A phenylalanine on an exposed strand, with both its ring and its backbone open to a partner, marks this site on 7,8-dihydroneopterin aldolase, a folate pathway enzyme, here from Cytophagales. Facing it is a 94-residue minibinder with three helices. All structures and binding effects here are computed rather than measured, and they may be mistaken.

The target: MKHTIALEGLEFFAYHGFFEEEQKIGNKYGVDLFVDTNFDDAAQTDNLEGTINYMDLYEIVKEVMNVSSKLLEHLGQKIVDEIYKKWPKSALQVRVKIKKFNPPIGGICHASSISITH

The starting binder: QNPYFNPEFKTEEEVEKLIEEIKERRKKLVDELIEKGLELPYGEISEQRIKELEEMINDPNLPEDQKLFYKFNKLYLLALREFLEELRRRRAQQ

Structure prediction before any mutation:
């Protein structure tokens, strides 16, 4: 039986961007993360064994977002890779959306984003 | 390198401290950005968004931690606008 664990609406002030100046200025970023997993034992027994830990997911996202990168796709792929590295059997599918708020694209824009499904 | 993670603000002082750190970092960049002649194409900051945040901050039915989160977001937008206006002012003096 497949279940979804999510962290929705995470926000970070971080130093990413394709342009060097963009990385120095800093921006606000949003992250939504969804992980499909099989935790039938946890669901049936009210036991945390066999489930993906929300705090570990958060720590993965935090650590990835804390290292400056040029591309949102790279950030998203690193999050996916670290999740599968930590839960190679339990993580069945990872979906991550990363938003850059107020992006420097020449007009009023709330956010630009990428989504990765793996 | 002080990525703001999810609103964990417990006090207005914590919000203001992070905003001041962002402002100080950006202030140090102004001379460099003007010298390089680089112009990042940021758009104008939405007045509608600022108004929405003010309404959330002043909503007596919201928990204090949510209000602090909205206050951070408002001050973040105001700080960005201030920075962009300073860049424009400095470029006009060139």
């Amino acid at each position: 039986m497949k279940h979804t664990i999510a962290l929705e609406g995470l926000e970070f002030f971080a130093y990413h961007g394709f342009f060097e100046e963009e990385q120095k200025i800093g921006n606000k970023y949003g992250v939504d993360l969804f992980v499909d997993t099989n935790f039938d034992d946890a669901a049936q027994t009210d036991n945390l064994e066999g489930t993906i830990n929300y705090m570990d997911l958060y720590e993965i996202v935090k650590e990835v977002m804390n290292v400056s990168s040029k591309l949102l796709e790279h950030l998203g792929q690193k999050i996916v890779d670290e999740i599968y590295k930590k839960w190679p059997k339990s993580a069945l599918q990872v979906r991550v959306k990363i938003k850059k708020f107020n992006p420097p694209i020449g007009g009023i824009c709330h956010a630009s984003s990428i989504s990765i499904t793996h | 390198q002080n990525p703001y993670f999810n609103p964990e603000f417990k006090t207005e002082e914590e919000v203001e401290k992070l905003i001041e750190e962002i402002k100080e970092r950006r202030k140090k960049l102004v001379d460099e950005l003007i010298e390089k002649g680089l112009e990042l194409p940021y758009g104008e900051i939405s007045e509608q968004r600022i108004k929405e945040l003010e309404e959330m901050i002043n909503d007596p039915n919201l928990p204090e931690d949510q209000k602090l989160f909205y206050k951070f977001n408002k001050l973040y937008l105001l700080a960005l606008r201030e920075f962009l206006e300073e860049l424009r002012r400095r470029r006009a003096q060139q």

The binder's N-terminal loop follows the strand carrying that phenylalanine, target Phe13. Its first and third helices meet around target Ile25, and the loop after its first helix runs along target Pro104 to Ile108. Each step mutates the template, meaning the best design so far, which changes only when a variant beats it. Residues belong to the binder unless marked as the target's.

What does F5E do to the N-terminal loop, where Phe5 rests against target Phe12 and Tyr58? Predicted binding is about the same. Glu5 lies against target Lys62 instead, while Asn2 hydrogen bonds to target Asn66 and Pro3 meets target Tyr15. These contacts may make up for the missing ring.

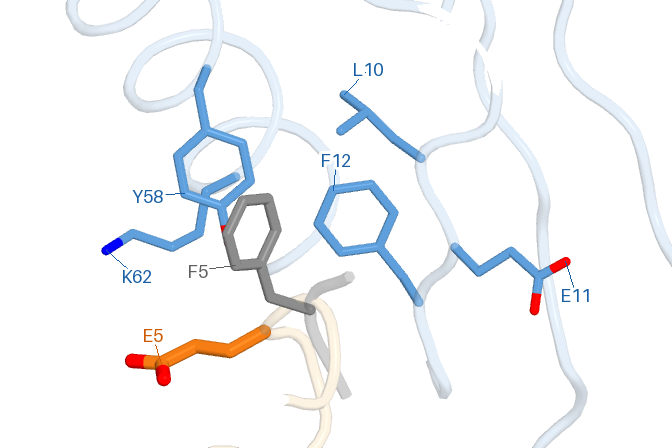
F5E near target Phe12, Tyr58 and Lys62, with the old side chain gray, the new one orange and target residues blue. Each close-up shows one of several predicted models, with close polar atoms joined by dashes; the text goes by what most predictions agree on, which may be fewer bonds.

How about Q1G with N73M? Gln1 has no lasting partner, while Asn73, in the third helix, hydrogen bonds to target Lys28. The pair comes out behind in the prediction, with no reliable placement on the target. Methionine cannot replace an amide's hydrogen bonding, which may be the cost.

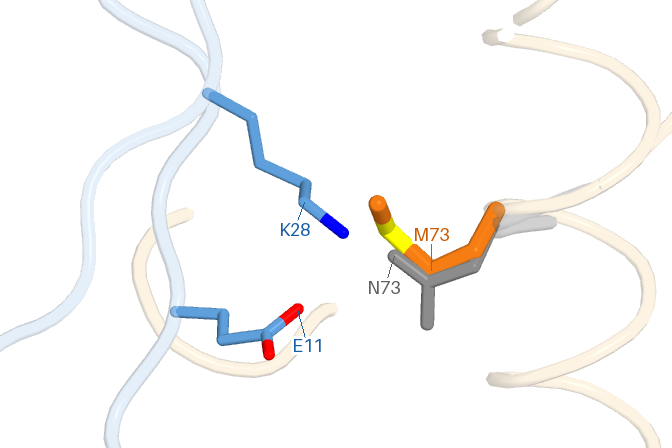
N73M overlaid on the template's pose, beside target Glu11 and Lys28.

What comes of Y4H, F5V and L80Y together? Tyr4 touches target Phe13 and pairs with its backbone, Phe5 covers target Phe12 and Tyr58, and Leu80, in the third helix, meets target Asn102. Predicted binding is far weaker, and the pose is uncertain. Shrinking neighboring aromatics may loosen the loop, though the bulkier Tyr80 could also matter.

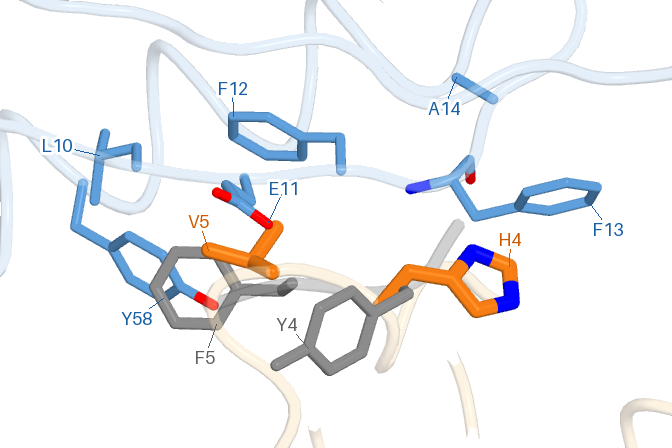
Y4H and F5V near target Phe12, Phe13 and Tyr58.

Do Q1E, P3F and L33F change the picture? Gln1 and Pro3 have no regular contacts, and Leu33, in the first helix, sits against target Glu21 and Ile25. The variant comes out level in the prediction. Phe3 reaches target Phe13, Glu1 grazes target Tyr15, and Phe33 keeps the leucine's partners. Leu40 and Tyr42 gain contacts while Leu80 loses its own, so the changes may cancel.

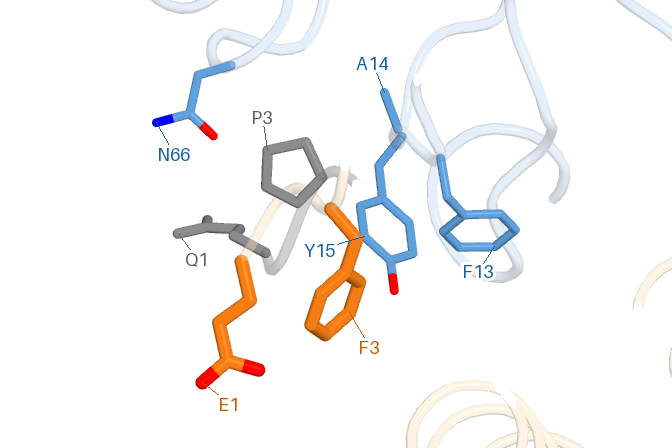
P3F and Q1E near target Phe13, Tyr15 and Asn66.

What if F83Y adds a hydroxyl to the third-helix ring that leans on target Ile25? This is predicted to impair binding, and no dependable pose emerges. A likely reason is that a hydroxyl is costly to bury beside a hydrocarbon side chain.

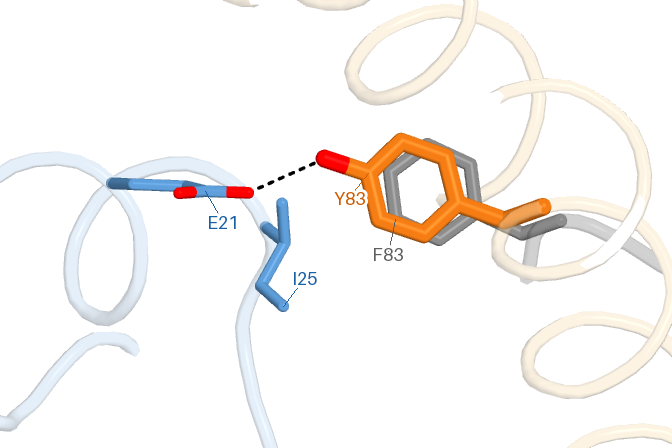
F83Y beside target Glu21 and Ile25.

How do Q1E, L38H and Y76H fare? Gln1 is unengaged, and Leu38, in the loop after the first helix, touches target Glu21. Tyr76, in the third helix, lies against target Phe13 and Lys28 and hydrogen bonds to that lysine's backbone. The variant is expected to be a far stronger binder, and all three mutations enter the template. His76 keeps both partners without the hydrogen bond, while Glu1 and His38 only brush target Asn66 and Glu21, respectively. A smaller ring may fit better at 76, but the contacts do not explain so large a gain.

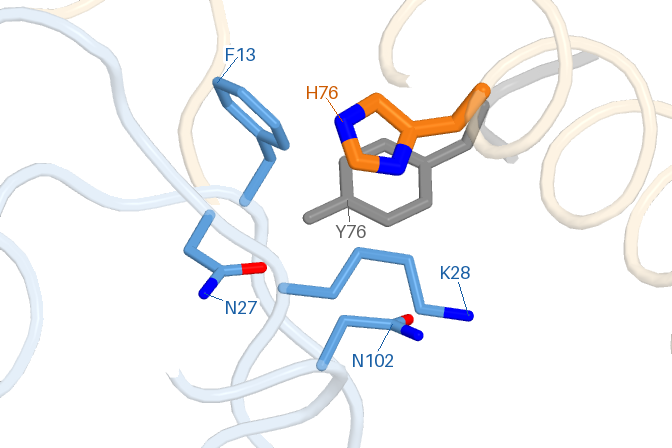
Y76H among target Phe13, Asn27, Lys28 and Asn102.

What happens when H76Y restores the tyrosine alongside K17A and L40V? His76 touches target Phe13 and Lys28, Lys17 in the first helix has no partner, and the loop's Leu40 nestles against target Phe19, Glu21 and Glu22. This variant falls far behind in the prediction. Tyr76 regains its hydrogen bond, Val40 trades target Glu22 for Pro104, and Pro41 stops pressing on target Ile105. That fits a preference for histidine at 76, although the shorter valine may share the blame.

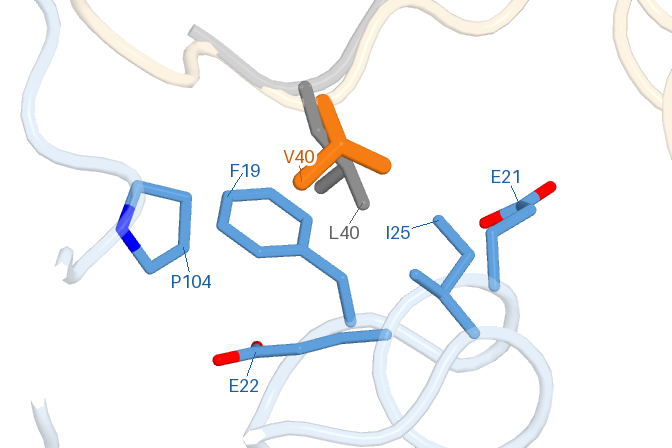
L40V among target Phe19, Glu21, Glu22 and Pro104.

And F5V alone, in a template where Phe5 rests on target Phe12? It is expected to reduce affinity. Val5 still touches target Phe12 and adds Asn66, and Lys36 gains a salt bridge to target Glu21, so the contacts offer no clear cause. Perhaps a short, branched side chain suits this loop poorly.

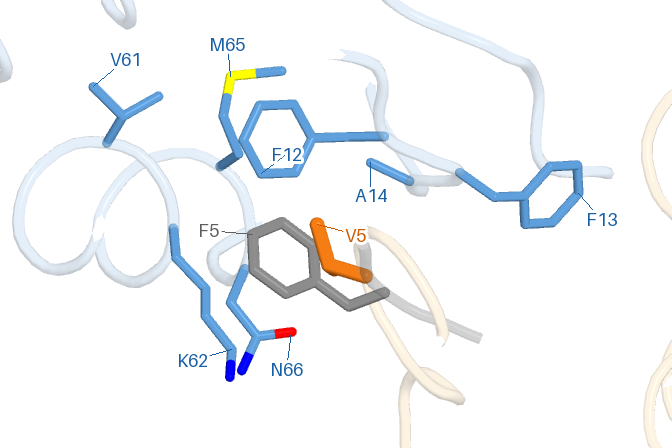
F5V near target Phe12, Lys62 and Asn66.

Can the helices trade a ring through I22F and F72Q? Ile22, in the first, touches target Phe13, and Phe72, in the third, touches target Lys28. The exchange is predicted to impair binding severely. Phe22 reaches target Phe13 and Tyr15, but Gln72 only skims that phenylalanine, and Phe5 and Leu33 lose their hold on target Phe12 and Ile25, respectively. Moving the bulk may disturb how the binder sits.

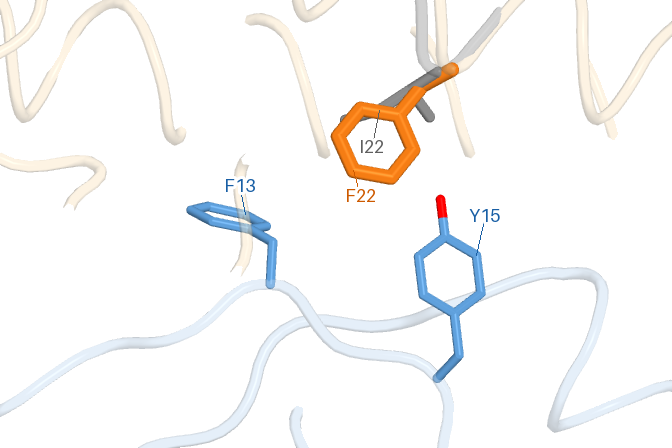
I22F beside target Phe13 and Tyr15.

Where do E8R, R26V and F72H lead? Glu8, in the N-terminal loop, grazes target Tyr58. Arg26, in the first helix, hydrogen bonds to the backbone of target Ile25 and Gly26, and Phe72 lies on target Lys28. Predicted binding is much weaker, with no trustworthy pose to inspect. The charge reversal, valine's poor fit to helices and the more polar ring are all possible causes.

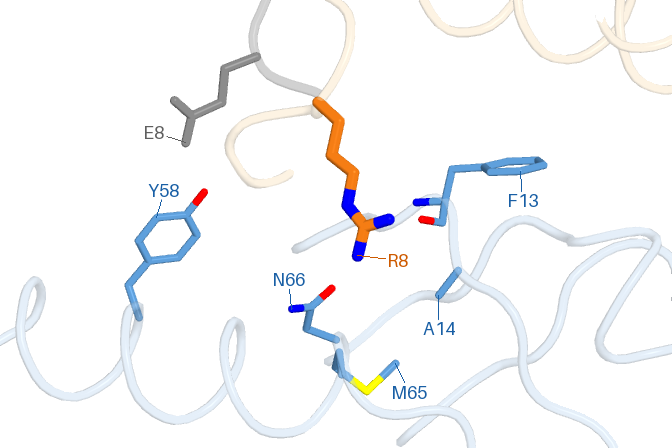
E8R overlaid on the template's pose, near target Tyr58, Met65 and Asn66.

What of P41A and S46M, both in the loop after the first helix? Pro41 fits against target Pro104, Ile105 and Gly106, pairing backbones with the latter two, while Ser46 is free. The variant is expected to be a weaker binder. Ala41 keeps the hydrogen bonds but loses the packing, and Met46 reaches target Ile108. Proline's snug, rigid ring is probably worth more than that new contact.

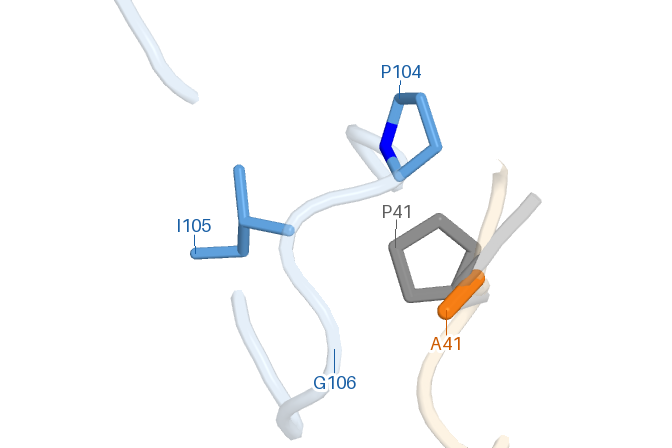
P41A against target Pro104, Ile105 and Gly106.

How does the binder take I22S, H38N and E44H? Ile22 meets target Phe13, His38 brushes target Glu21, and the loop's Glu44 lies against target Ile108. The set comes out far behind in the prediction, and its position on the target is unresolved. Serine may remove useful hydrophobic bulk from the first helix, but its effect cannot be separated from the others.

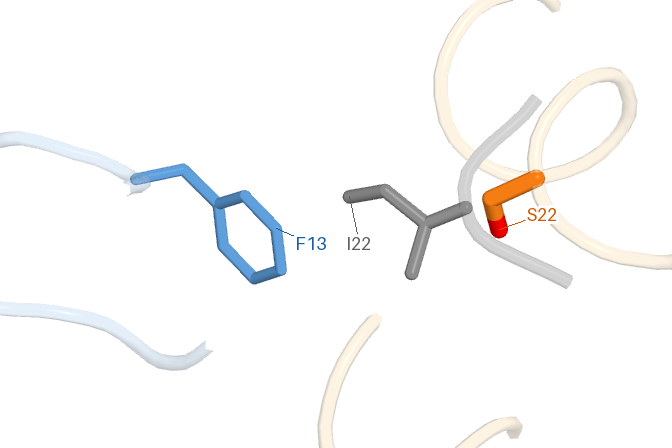
I22S overlaid on the template's pose, beside target Phe13.

Does it matter if F5W enlarges the ring on target Phe12 while E44D shortens the acid on target Ile108? Expected affinity hardly moves, and the template stays. Both new residues keep the old partners, suggesting that these loop positions allow some variation in size.

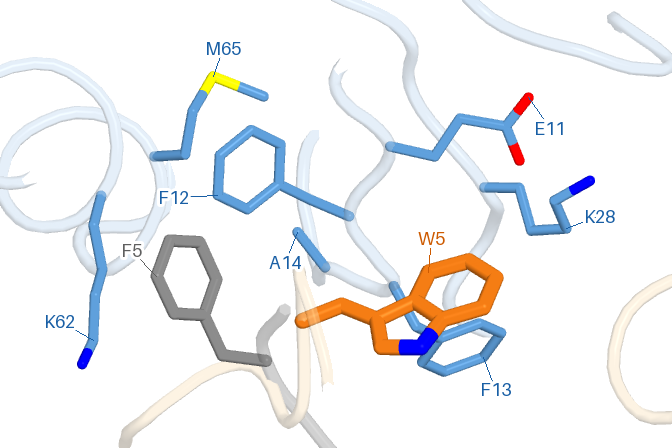
F5W near target Phe12, Lys62 and Met65.

What follows from E1G, H38I and A79D? Glu1 and His38 lightly touch target Asn66 and Glu21, respectively, and Ala79, in the third helix, has no partner. The prediction is roughly a tie, so none is kept. Ile38 settles against target Glu21, while Gly1 and Asp79 make no lasting contact. Like charges also approach each other, Glu32 near target Glu21 and Arg49 near target Lys28, possibly offsetting the closer packing.

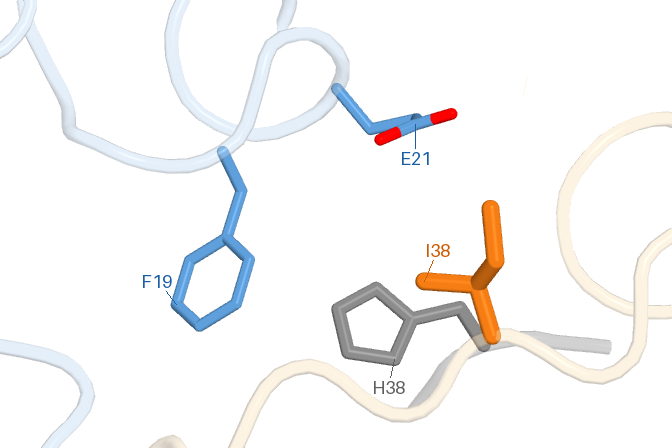
H38I beside target Phe19 and Glu21.

What is the effect of E8K with R25Q? Glu8 skims target Tyr58, while Arg25, in the first helix, lies on target Tyr15 and hydrogen bonds to the backbone of target Lys24. The pair is expected to reduce affinity sharply. Lys8 finds no partner, and Gln25 has only a hydrogen bond to target Tyr15. Arginine's reach may be missed, and a positive charge at 8 has now appeared in two large losses, though never alone.

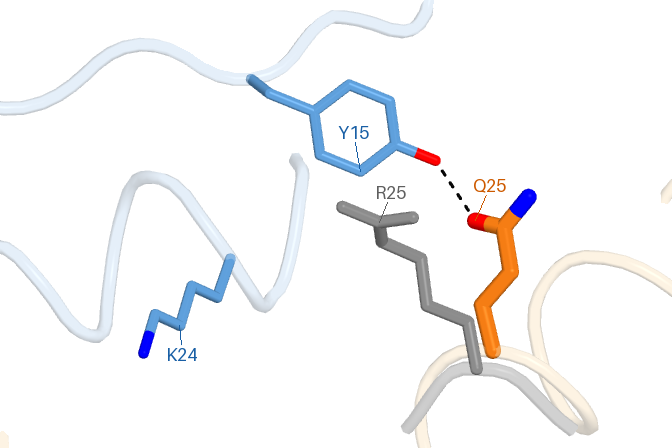
R25Q beside target Tyr15 and Lys24.

What if R26F puts a ring where arginine hydrogen bonds to the backbone of target Ile25 and Gly26? Predicted binding is stronger, and Phe26 joins the template. It rests on target Ile25, and the binder shifts: Asn6 now hydrogen bonds to the backbone of target Phe13, while Ile22, Arg25 and Leu33 leave target Phe13, Tyr15 and Ile25, respectively. Hydrophobic cover for the isoleucine, together with the new strand pairing, seems to outweigh those losses.

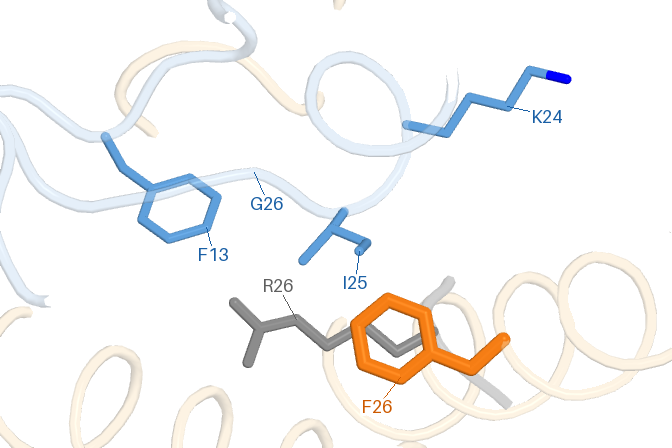
R26F near target Lys24, Ile25 and Gly26.

How does H38I do in this pose, paired with L53E? His38 now touches and hydrogen bonds to target Glu21, and Leu53, in the second helix, just reaches target Lys28. The pair is predicted to improve binding, and both are kept. Ile38 lies against target Glu21, and Glu53 forms a salt bridge with target Lys28. That charge pairing is a plausible source of the gain, though neither mutation is tested alone.

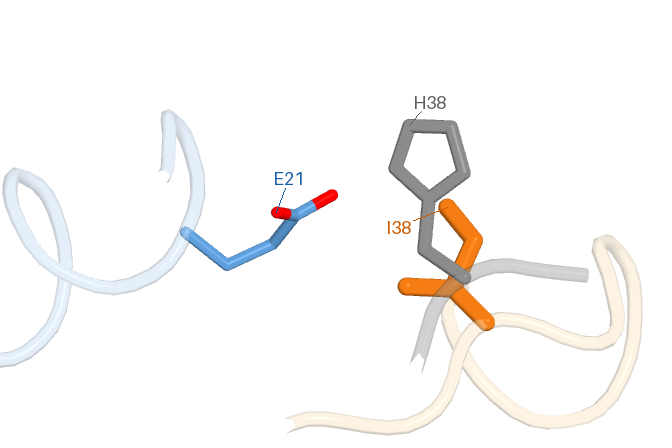
H38I beside target Glu21.

What do F5R, N6H and K17E bring? Phe5 now sits among target Ala14, Tyr15, Asn66, Val67 and Ser68. Asn6 touches target Phe12 and bonds to the backbone of target Phe13, and Lys17 remains free. The combination comes out ahead in the prediction and becomes the template. Arg5 forms a salt bridge with target Glu63 and leans on target Asn66. His6 keeps both of the asparagine's partners and bonds through its backbone to target Asn66. Glu17 has no partner, but Glu8 gains a salt bridge to target Lys62, so matched charges may anchor the loop to that target helix.

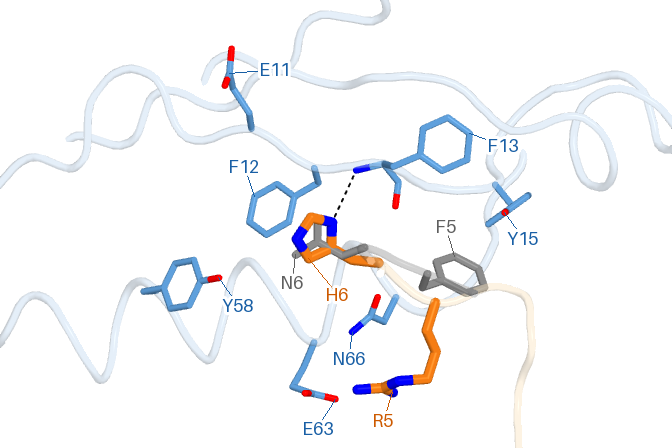
F5R and N6H near target Phe12, Phe13, Glu63 and Asn66.

This variant is the best overall, with a confidently modelled interface and far stronger predicted binding than the start. It carries Q1E, F5R, N6H, K17E, R26F, L38I, L53E and Y76H.

Its sequence: ENPYRHPEFKTEEEVEELIEEIKERFKKLVDELIEKGIELPYGEISEQRIKEEEEMINDPNLPEDQKLFYKFNKLHLLALREFLEELRRRRAQQ

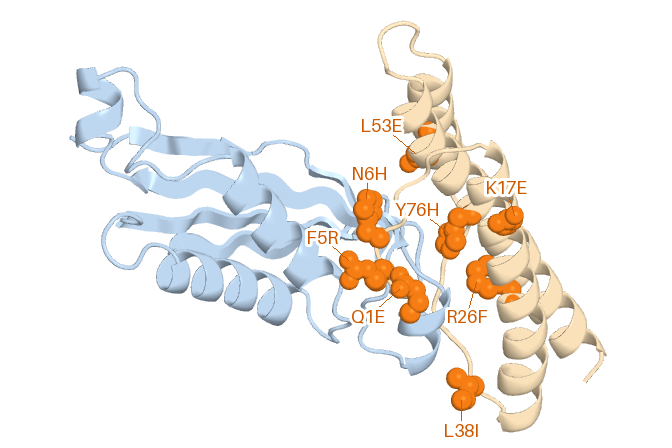
The final complex, with the target pale blue, the binder pale orange and side chains that differ from the start as orange spheres.

The predictions favor hydrophobic cover for target Ile25, above all from Phe26 and Phe83, each supported by a single mutation, with Leu29 and Tyr42 alongside. At 76, which spans target Phe13 and Ile25, they appear to prefer histidine to tyrosine, while Phe69 and Phe72 add rings around target Phe13. The best designs also keep Leu40 on target Phe19 and Glu21, and Pro41 paired with the backbone of target Ile105 and Gly106.

Around this core, the predictions favor complementary polar groups, though the evidence comes from combined mutations: Glu53 for target Lys28, Arg5 for target Glu63, Glu8 for target Lys62, and His6 and Arg25 for the target's backbone. They argue directly against tyrosine at 83 and valine at 5. More tentatively, they discourage a positive charge at 8, methionine at 73, smaller side chains at 25, 40 and 41, serine or phenylalanine at 22, and polar replacements for Phe72.